# Antibody Fv designs against a putative MmcQ/YjbR-family DNA-binding protein

The target was a putative DNA-binding protein of the MmcQ/YjbR family from Butyricimonas faecihominis.

Target sequence: MDIVELRELCLSFPHTTEEFPFDETTLVFKVFNKMFCCTDIMPFEWIAVKCDPDWAIELREKYPEITSAYHFNKKYWNGINMHGTLSDKFIEELIEHSYREVIQKLPKSFVKENFPEFSLTESNRGK

Starting Fv, numbered sequentially along each chain: VH: EVKLVESGGDLVKPGGSLKLSCAASGFTISKLVMSWVRQTPDKRLEWVATITGKNDQTYYPDSVKGRFTISRDNAKNTLYLQIDSLKSEDTAIYFCARLLPLQGFAYWGQGTSVTVSS VL: DIVMTQSPATLSVTPGDRVSLSCRASQTLSNLLHWYQQKSHESPRLLIKFASTLLSGIPSRFSGSGSGSDFTLSINSVEPEDVGVYYCQNDVFLPYTFGGGTKLEIK

Folding the sequences together gives this model.
Amino acid sequence: MDIVELRELCLSFPHTTEEFPFDETTLVFKVFNKMFCCTDIMPFEWIAVKCDPDWAIELREKYPEITSAYHFNKKYWNGINMHGTLSDKFIEELIEHSYREVIQKLPKSFVKENFPEFSLTESNRGK
Amino acid sequence: EVKLVESGGDLVKPGGSLKLSCAASGFTISKLVMSWVRQTPDKRLEWVATITGKNDQTYYPDSVKGRFTISRDNAKNTLYLQIDSLKSEDTAIYFCARLLPLQGFAYWGQGTSVTVSS
Amino acid sequence: DIVMTQSPATLSVTPGDRVSLSCRASQTLSNLLHWYQQKSHESPRLLIKFASTLLSGIPSRFSGSGSGSDFTLSINSVEPEDVGVYYCQNDVFLPYTFGGGTKLEIK
Repeated sequence: MDIVELRELCLSFPHTTEEFPFDETTLVFKVFNKMFCCTDIMPFEWIAVKCDPDWAIELREKYPEITSAYHFNKKYWNGINMHGTLSDKFIEELIEHSYREVIQKLPKSFVKENFPEFSLTESNRGK
Repeated sequence: EVKLVESGGDLVKPGGSLKLSCAASGFTISKLVMSWVRQTPDKRLEWVATITGKNDQTYYPDSVKGRFTISRDNAKNTLYLQIDSLKSEDTAIYFCARLLPLQGFAYWGQGTSVTVSS
Repeated sequence: DIVMTQSPATLSVTPGDRVSLSCRASQTLSNLLHWYQQKSHESPRLLIKFASTLLSGIPSRFSGSGSGSDFTLSINSVEPEDVGVYYCQNDVFLPYTFGGGTKLEIK
């Protein structure tokens, strides 16, 4: 997955925006102003994504490409090496999971109004 | 007022060297992504160097890598391009530009002319 | 390296004409393509970013369209001050590459 594919995927999610909030080379994707994916674009080597805290531990133990995210809350954030052996499909699942994790922290009525296909009671890989 | 002013272009012989300068005013370049883009006599535009604001990482196309060096002096708010081992194909107008990554070269200077001739 | 192919090389028009300039990338760029205008004896100016977003101060007669690998710059009513060379540019993959340009001129 390259930076163009990452950007297309992230912006395909409803209510998603992109910006450079920290410096000119750190690209951040947000849903309703809440970050769900962060990367450097020069060079493009890693992404940081939000994750369920129990699953985040499991992922870091199972995959050498997945580590705690530098400069992020390590309980909720993983770093993913984009040059490893993880499939594009699995990386897409992790990004979608991050998006869903961020949405579930929004007020429930707001989520039902703006994301009618989502359930706030489900936090899993693949929704 | 935001300005980029290039200088140091000259007539040089093949194998020679020049140091181009780009003085910035109206903004501070120390944390910005800054670039050099050249325009050859046939009007083609070619990117030749970028320096990032974070850790001053540098990037070059293969055509100039090893011969060109981008740098900046934050105290003087000035961008530099050292151009060594000059070839006739390096003849161009050299523009200093601010790159907004993914958003293009947003600000350009007026250019400085380099001619490489025997 | 991404090759940016512009057509036509030269476009001769009458003021008031609607014109379209083509840019094709050798790889998909999404909307990460930018257009520049360069008038005689001037530096290039960023005209359109993200294939279709006009920069502040650019006249509304300019528009951009396309995504992926095929892009179009349109001027819906050409004015004499629009004379110049128009370049498309890849800003995603190193090396950054420009098209060969389309020269717009008045008959």

All structures and binding effects described here were computed, not measured.

## The heavy-chain loops and their light-chain neighbours

The first candidate, heavy-chain Pro101Gln/light-chain Ser30Thr, was predicted to bind far worse than the starting design. Pro101, in CDR-H3, had rested against target Glu24 and Ile41, while Ser30, in CDR-L1, had hydrogen-bonded to target Glu8. The candidate could not be placed reliably, so its contacts offered no explanation, and the starting design remained the parent.

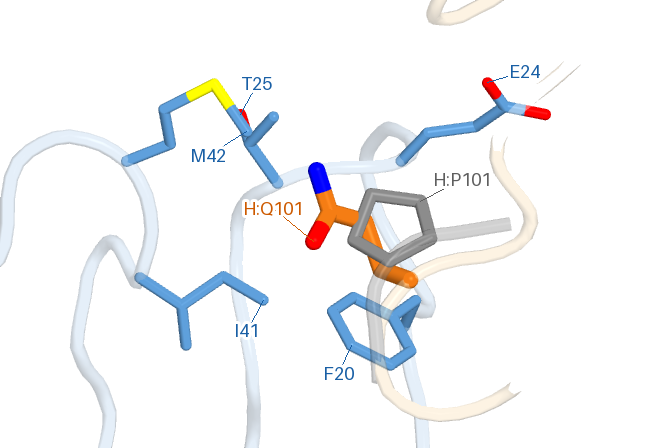
Heavy-chain Pro101Gln, with the old side chain gray, the new one orange, and target Phe20, Glu24, Thr25, Ile41 and Met42 blue. In every panel, a dashed line is a polar contact in that particular model; the text counts only contacts that most of the models share.

For heavy-chain Tyr59Trp/Gln103Leu, predicted binding deteriorated. Tyr59, in CDR-H2, had lain against target Met42 and hydrogen-bonded to its backbone. Tryptophan covered Met42 and Pro43 but lost that bond, and Leu103 gave up the glutamine's slight contact with target Phe20. New nonpolar contacts elsewhere evidently did not compensate.

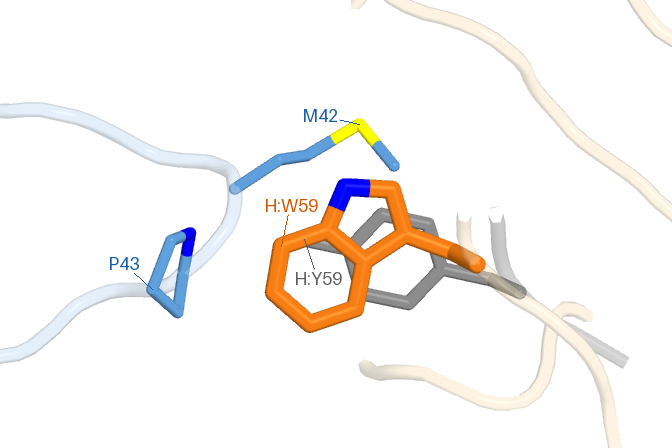
Heavy-chain Tyr59Trp beside target Met42 and Pro43.

With heavy-chain Pro101Leu/light-chain Phe93Tyr, predicted binding improved, and this became the parent. Leu101 left target Glu24 and spread across Phe20, Thr25, Ile41 and Met42, a largely nonpolar patch suited to an aliphatic side chain. Tyr93, in CDR-L3, kept the ring against target Val4 and added a hydrogen bond to Asp2. Heavy-chain Leu102 also reached target Leu27, and light-chain Leu94 reached Met42. Either change could have supplied the gain.

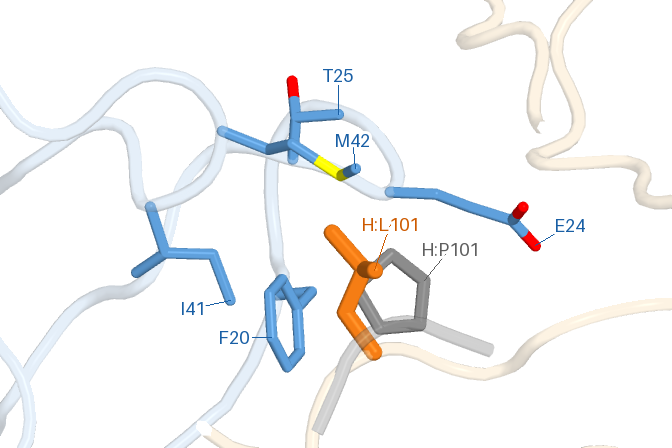
Heavy-chain Pro101Leu among target Phe20, Glu24, Thr25, Ile41 and Met42.

Heavy-chain Thr50Tyr/light-chain Asn31Glu presumably made the binder far inferior to the parent. Thr50 had touched target Met42, and Asn31 had hydrogen-bonded to target Arg7. No dependable pose emerged. A tyrosine may have been too bulky at the base of CDR-H2, though the longer, charged glutamate could also have been responsible.

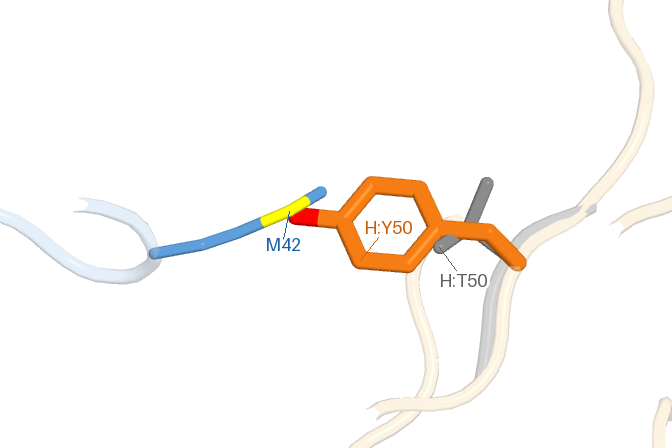
Heavy-chain Thr50Tyr, laid onto the parent's pose, beside target Met42.

There was reason to expect that heavy-chain Lys31Asn/Leu102Phe made binding neither stronger nor weaker, and the parent was retained. Lys31, in CDR-H1, had only grazed target Glu24, and asparagine made no lasting contact. Phe102 kept the leucine's contacts with target Leu27 and Ile41 while exchanging Phe20 for Arg7, suggesting room for a nonpolar ring. The heavy-chain Tyr59 hydrogen bond disappeared without evident cost.

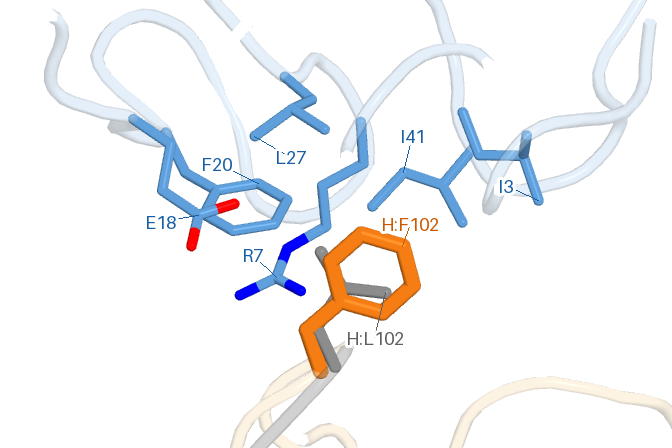
Heavy-chain Leu102Phe among target Ile3, Arg7, Glu18, Phe20, Leu27 and Ile41.

Making heavy-chain Tyr59Glu/Leu102Tyr sent predicted binding sharply down, leaving no trustworthy pose. Glutamate replaced the ring that had covered target Met42, and tyrosine brought a hydroxyl to the site facing Phe20, Leu27 and Ile41. Since phenylalanine had been tolerated at 102, added polarity at one or both sites seemed a likelier cause than ring size.

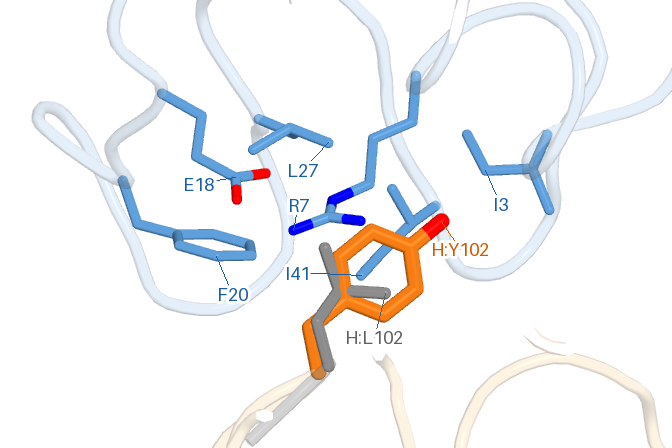
Heavy-chain Leu102Tyr among target Ile3, Arg7, Glu18, Phe20, Leu27 and Ile41.

## CDR-H2 and the loop around target Met42

The heavy-chain Gln57Val/Tyr59Leu candidate was predicted to bind worse than the parent. Val57 settled against target Pro43, which glutamine had only brushed. Leu59 still touched target Met42 but could not hydrogen-bond to its backbone, and light-chain Leu94 lost its own Met42 contact. Tyrosine may simply have fitted this spot better than its replacements, although none was tried alone.

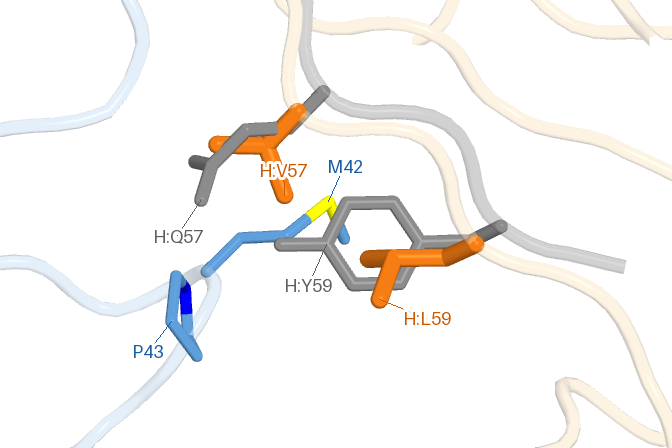
Heavy-chain Tyr59Leu and Gln57Val beside target Met42 and Pro43.

For heavy-chain Thr52Ile/light-chain Leu55Glu, predicted binding improved, and both changes were carried forward. Ile52 met the same target residues as threonine, Thr25 and Met42, plausibly with a better nonpolar fit. Light-chain position 55, in CDR-L2, stayed clear of the target, so the contacts did not reveal its contribution. Heavy-chain Tyr59 again lost its hydrogen bond, which argued that the bond was dispensable.

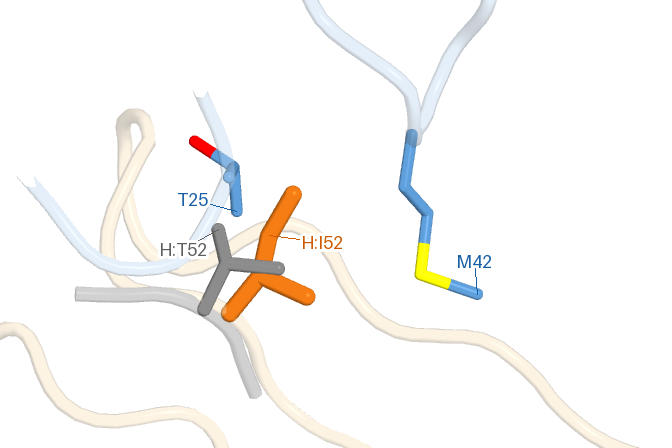
Heavy-chain Thr52Ile beside target Thr25 and Met42.

## CDR-L1 and the helix bearing target Arg7 and Glu8

With heavy-chain Gly53Ala/light-chain Asn31Asp, predicted binding was essentially unchanged, and the parent stayed. Neither residue at heavy-chain 53 engaged the target. Asp31 turned the hydrogen bond with target Arg7 into a salt bridge, but the cost of desolvating a charge may have offset the attraction. Meanwhile, heavy-chain Thr50 gained contact with target Met42, and heavy-chain Leu102 lost Leu27.

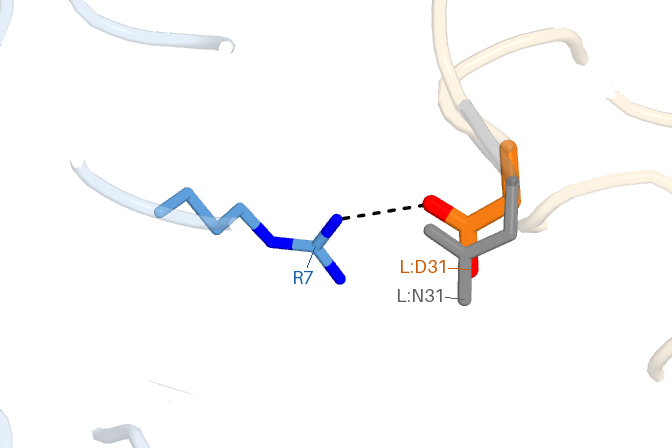
Light-chain Asn31Asp beside target Arg7.

Light-chain Ser30Gly/Leu94Asp presumably left the binder far inferior to the parent. Glycine held target Glu8 only through a backbone hydrogen bond, while Asp94 abandoned Met42, a poor partner for a carboxylate. Light-chain Tyr93 shifted from target Asp2 and Val4 to Met42. A new salt bridge between heavy-chain Lys54 and target Asp23 did not rescue the candidate.

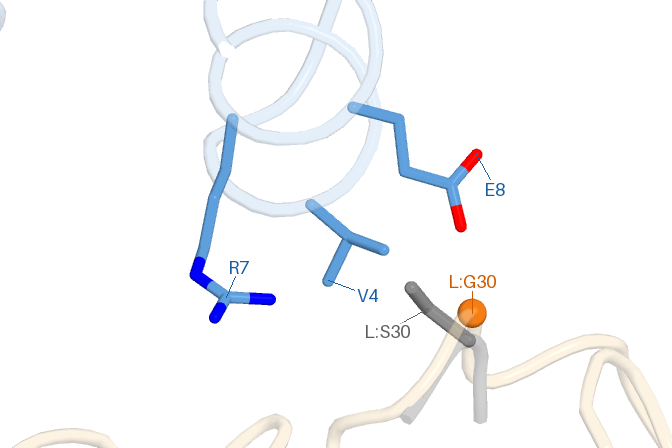
Light-chain Ser30Gly near target Val4, Arg7 and Glu8.

There was reason to expect much weaker binding from light-chain Ser30Arg/Leu32Glu. Arg30 replaced the serine's hydrogen bond with a salt bridge to target Glu8 and also touched Val4. Glu32 formed a salt bridge with target Arg7, against which leucine had rested. However, heavy-chain Leu102 lost target Phe20 and Leu27, so the charge pairs may have come at the expense of nonpolar packing.

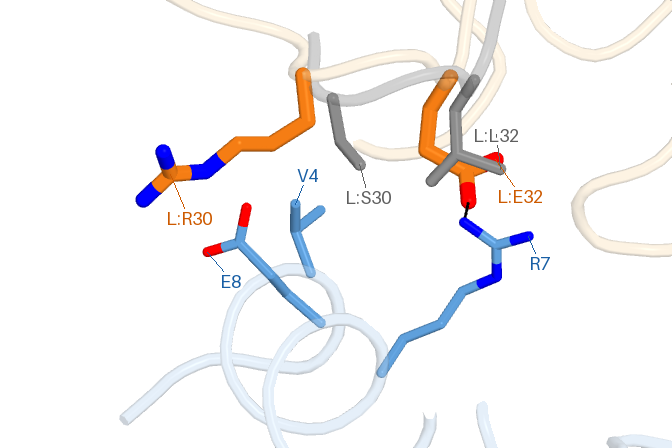
Light-chain Ser30Arg and Leu32Glu facing target Val4, Arg7 and Glu8.

Introducing light-chain Ser30Thr/Leu32Phe drove predicted binding steeply down. Thr30 touched target Val4 and Glu8 but no longer hydrogen-bonded to Glu8, and Phe32 added Val4 to the leucine's Arg7 contact. Every candidate that replaced Ser30 had fared badly, suggesting that its small size and well-placed hydroxyl mattered, although each carried another change too.

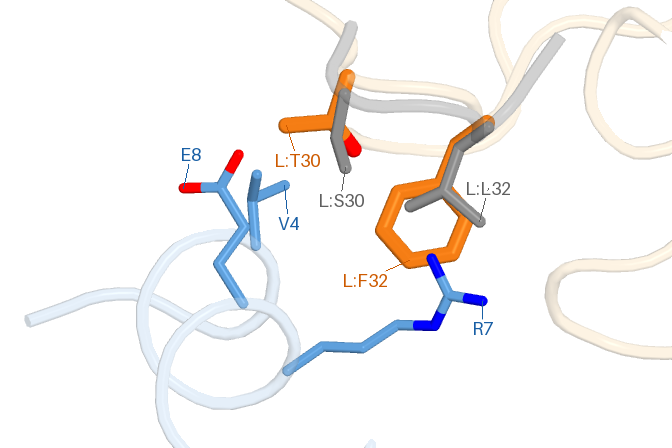
Light-chain Ser30Thr and Leu32Phe facing target Val4, Arg7 and Glu8.

## The acidic loop around target Glu24

The heavy-chain Arg98Ala/Leu100Ile candidate was predicted to bind far worse than the parent. Alanine removed the CDR-H3 salt bridge to target Glu24, and Ile100 lost the leucine's marginal contact with the same residue. Heavy-chain Leu32 and the heavy-chain Val33 backbone also released Glu24, and heavy-chain Lys54 lost its salt bridge to target Asp40. Arg98 therefore seemed to anchor a wider network.

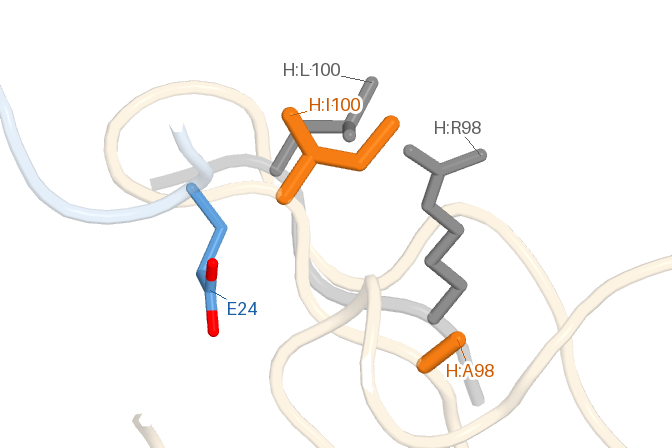
Heavy-chain Arg98Ala and Leu100Ile beside target Glu24.

For heavy-chain Arg98Thr/Leu101Trp, predicted binding deteriorated severely, and no credible pose was found. Threonine could not reproduce the arginine's salt bridge with target Glu24. Tryptophan may also have crowded the patch of target Phe20, Thr25, Ile41 and Met42 that leucine had occupied, but losing the arginine could have been enough.

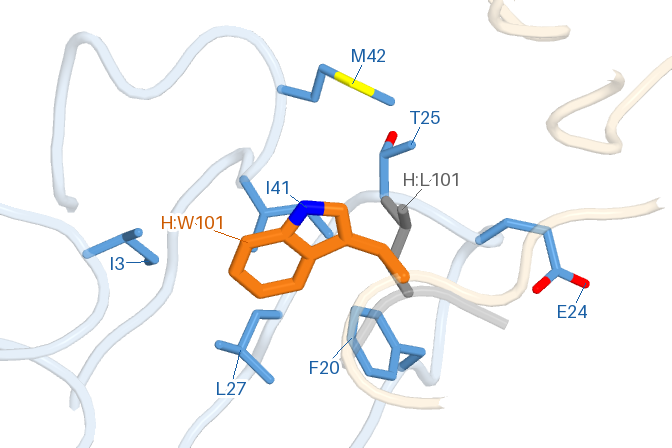
Heavy-chain Leu101Trp among target Ile3, Phe20, Glu24, Thr25, Leu27, Ile41 and Met42.

## The rim and centre of the interface

With heavy-chain Gln57Leu/light-chain Asp91Gly, predicted binding improved, giving a new parent. Leu57 only skimmed target Pro43, as glutamine had, and neither residue at light-chain 91 engaged the target, so direct contacts did not explain the gain. Heavy-chain Lys54, however, picked up a salt bridge to target Asp23 and a hydrogen bond to Thr25, while heavy-chain Leu102 lost Leu27. The loops may have resettled, or removing a negative charge may have suited this acidic target.

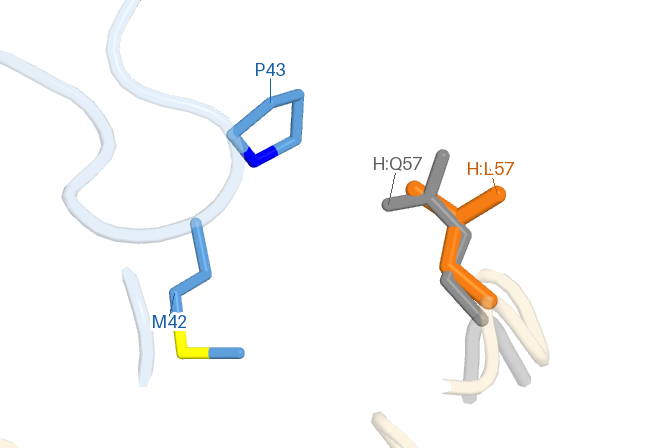
Heavy-chain Gln57Leu near target Met42 and Pro43.

Heavy-chain Leu32Asp/Leu101Phe presumably made the binder inferior to the parent. Asp32 still lay against target Glu24, but now set one carboxylate beside another. Phe101 kept the leucine's contacts with target Thr25, Ile41 and Met42 and added Phe20. Repulsion was the more obvious liability, though a cost from the larger ring could not be excluded.

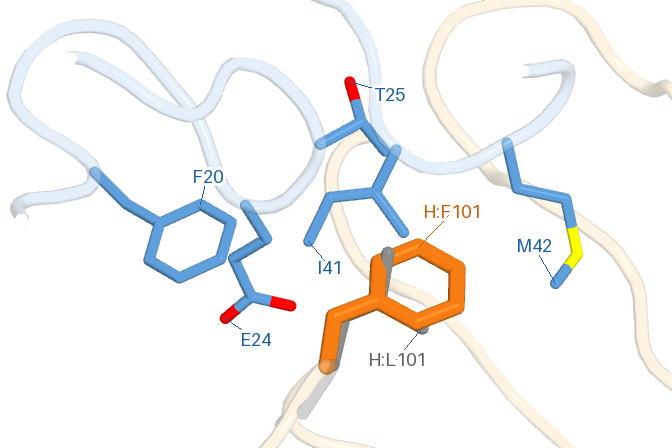
Heavy-chain Leu101Phe among target Phe20, Glu24, Thr25, Ile41 and Met42.

There was reason to expect weaker binding from light-chain Asn31Asp/Leu94Pro. Asp31 again formed a salt bridge with target Arg7, and Pro94 still touched Met42. However, light-chain Tyr93 lost its hold on target Asp2, and heavy-chain Lys54 lost its hydrogen bond to Thr25. Because Asn31Asp had appeared harmless earlier, the likelier cause was proline reshaping CDR-L3.

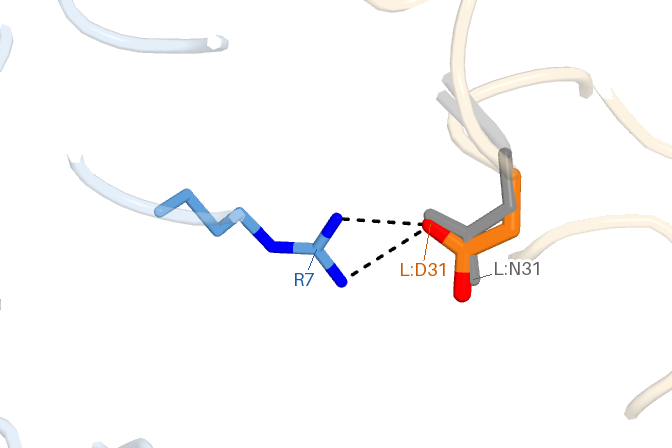
Light-chain Asn31Asp beside target Arg7.

## What the target wanted from a binder

The best design carried heavy-chain Thr52Ile/Gln57Leu/Pro101Leu and light-chain Leu55Glu/Asp91Gly/Phe93Tyr. It was predicted to bind far better than the starting design, with a confidently modelled interface.

Final Fv: VH: EVKLVESGGDLVKPGGSLKLSCAASGFTISKLVMSWVRQTPDKRLEWVATIIGKNDLTYYPDSVKGRFTISRDNAKNTLYLQIDSLKSEDTAIYFCARLLLLQGFAYWGQGTSVTVSS VL: DIVMTQSPATLSVTPGDRVSLSCRASQTLSNLLHWYQQKSHESPRLLIKFASTLESGIPSRFSGSGSGSDFTLSINSVEPEDVGVYYCQNGVYLPYTFGGGTKLEIK

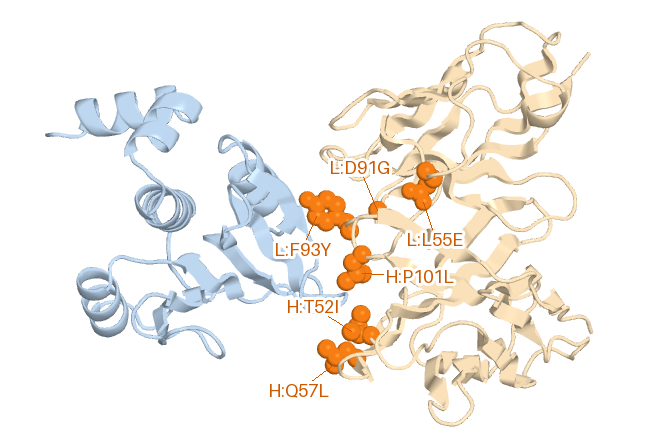
The final complex, with the target pale blue, the binder pale orange, and side chains that differ from the start as orange spheres.

The predictions favored positive charge against the target's acidic loops. Heavy-chain Arg98 paired with Glu24, supported by heavy-chain Leu32 and the Val33 backbone, while heavy-chain Lys54 bridged to Asp23 and Asp40. Around target Thr25, Ile41 and Met42, they favored nonpolar surface from heavy-chain Ile52, Tyr59, Leu101 and Leu102 and light-chain Leu94, with phenylalanine tolerated at heavy-chain 102.

Along the target's N-terminal helix, they favored modest, neutral light-chain residues: Ser30 bonding to Glu8, and Asn31 and Leu32 meeting Arg7. Light-chain Val92 and Tyr93 covered target Val4, with the tyrosine also bonding to Asp2.

Because changes always came in pairs, individual effects remained inferences. On that footing, the predictions argued against replacing heavy-chain Arg98, heavy-chain Tyr59 or light-chain Ser30, against acidic side chains facing target Glu24 or Met42, and against proline at light-chain 94. New salt bridges to target Arg7 or Glu8 never accompanied a predicted gain.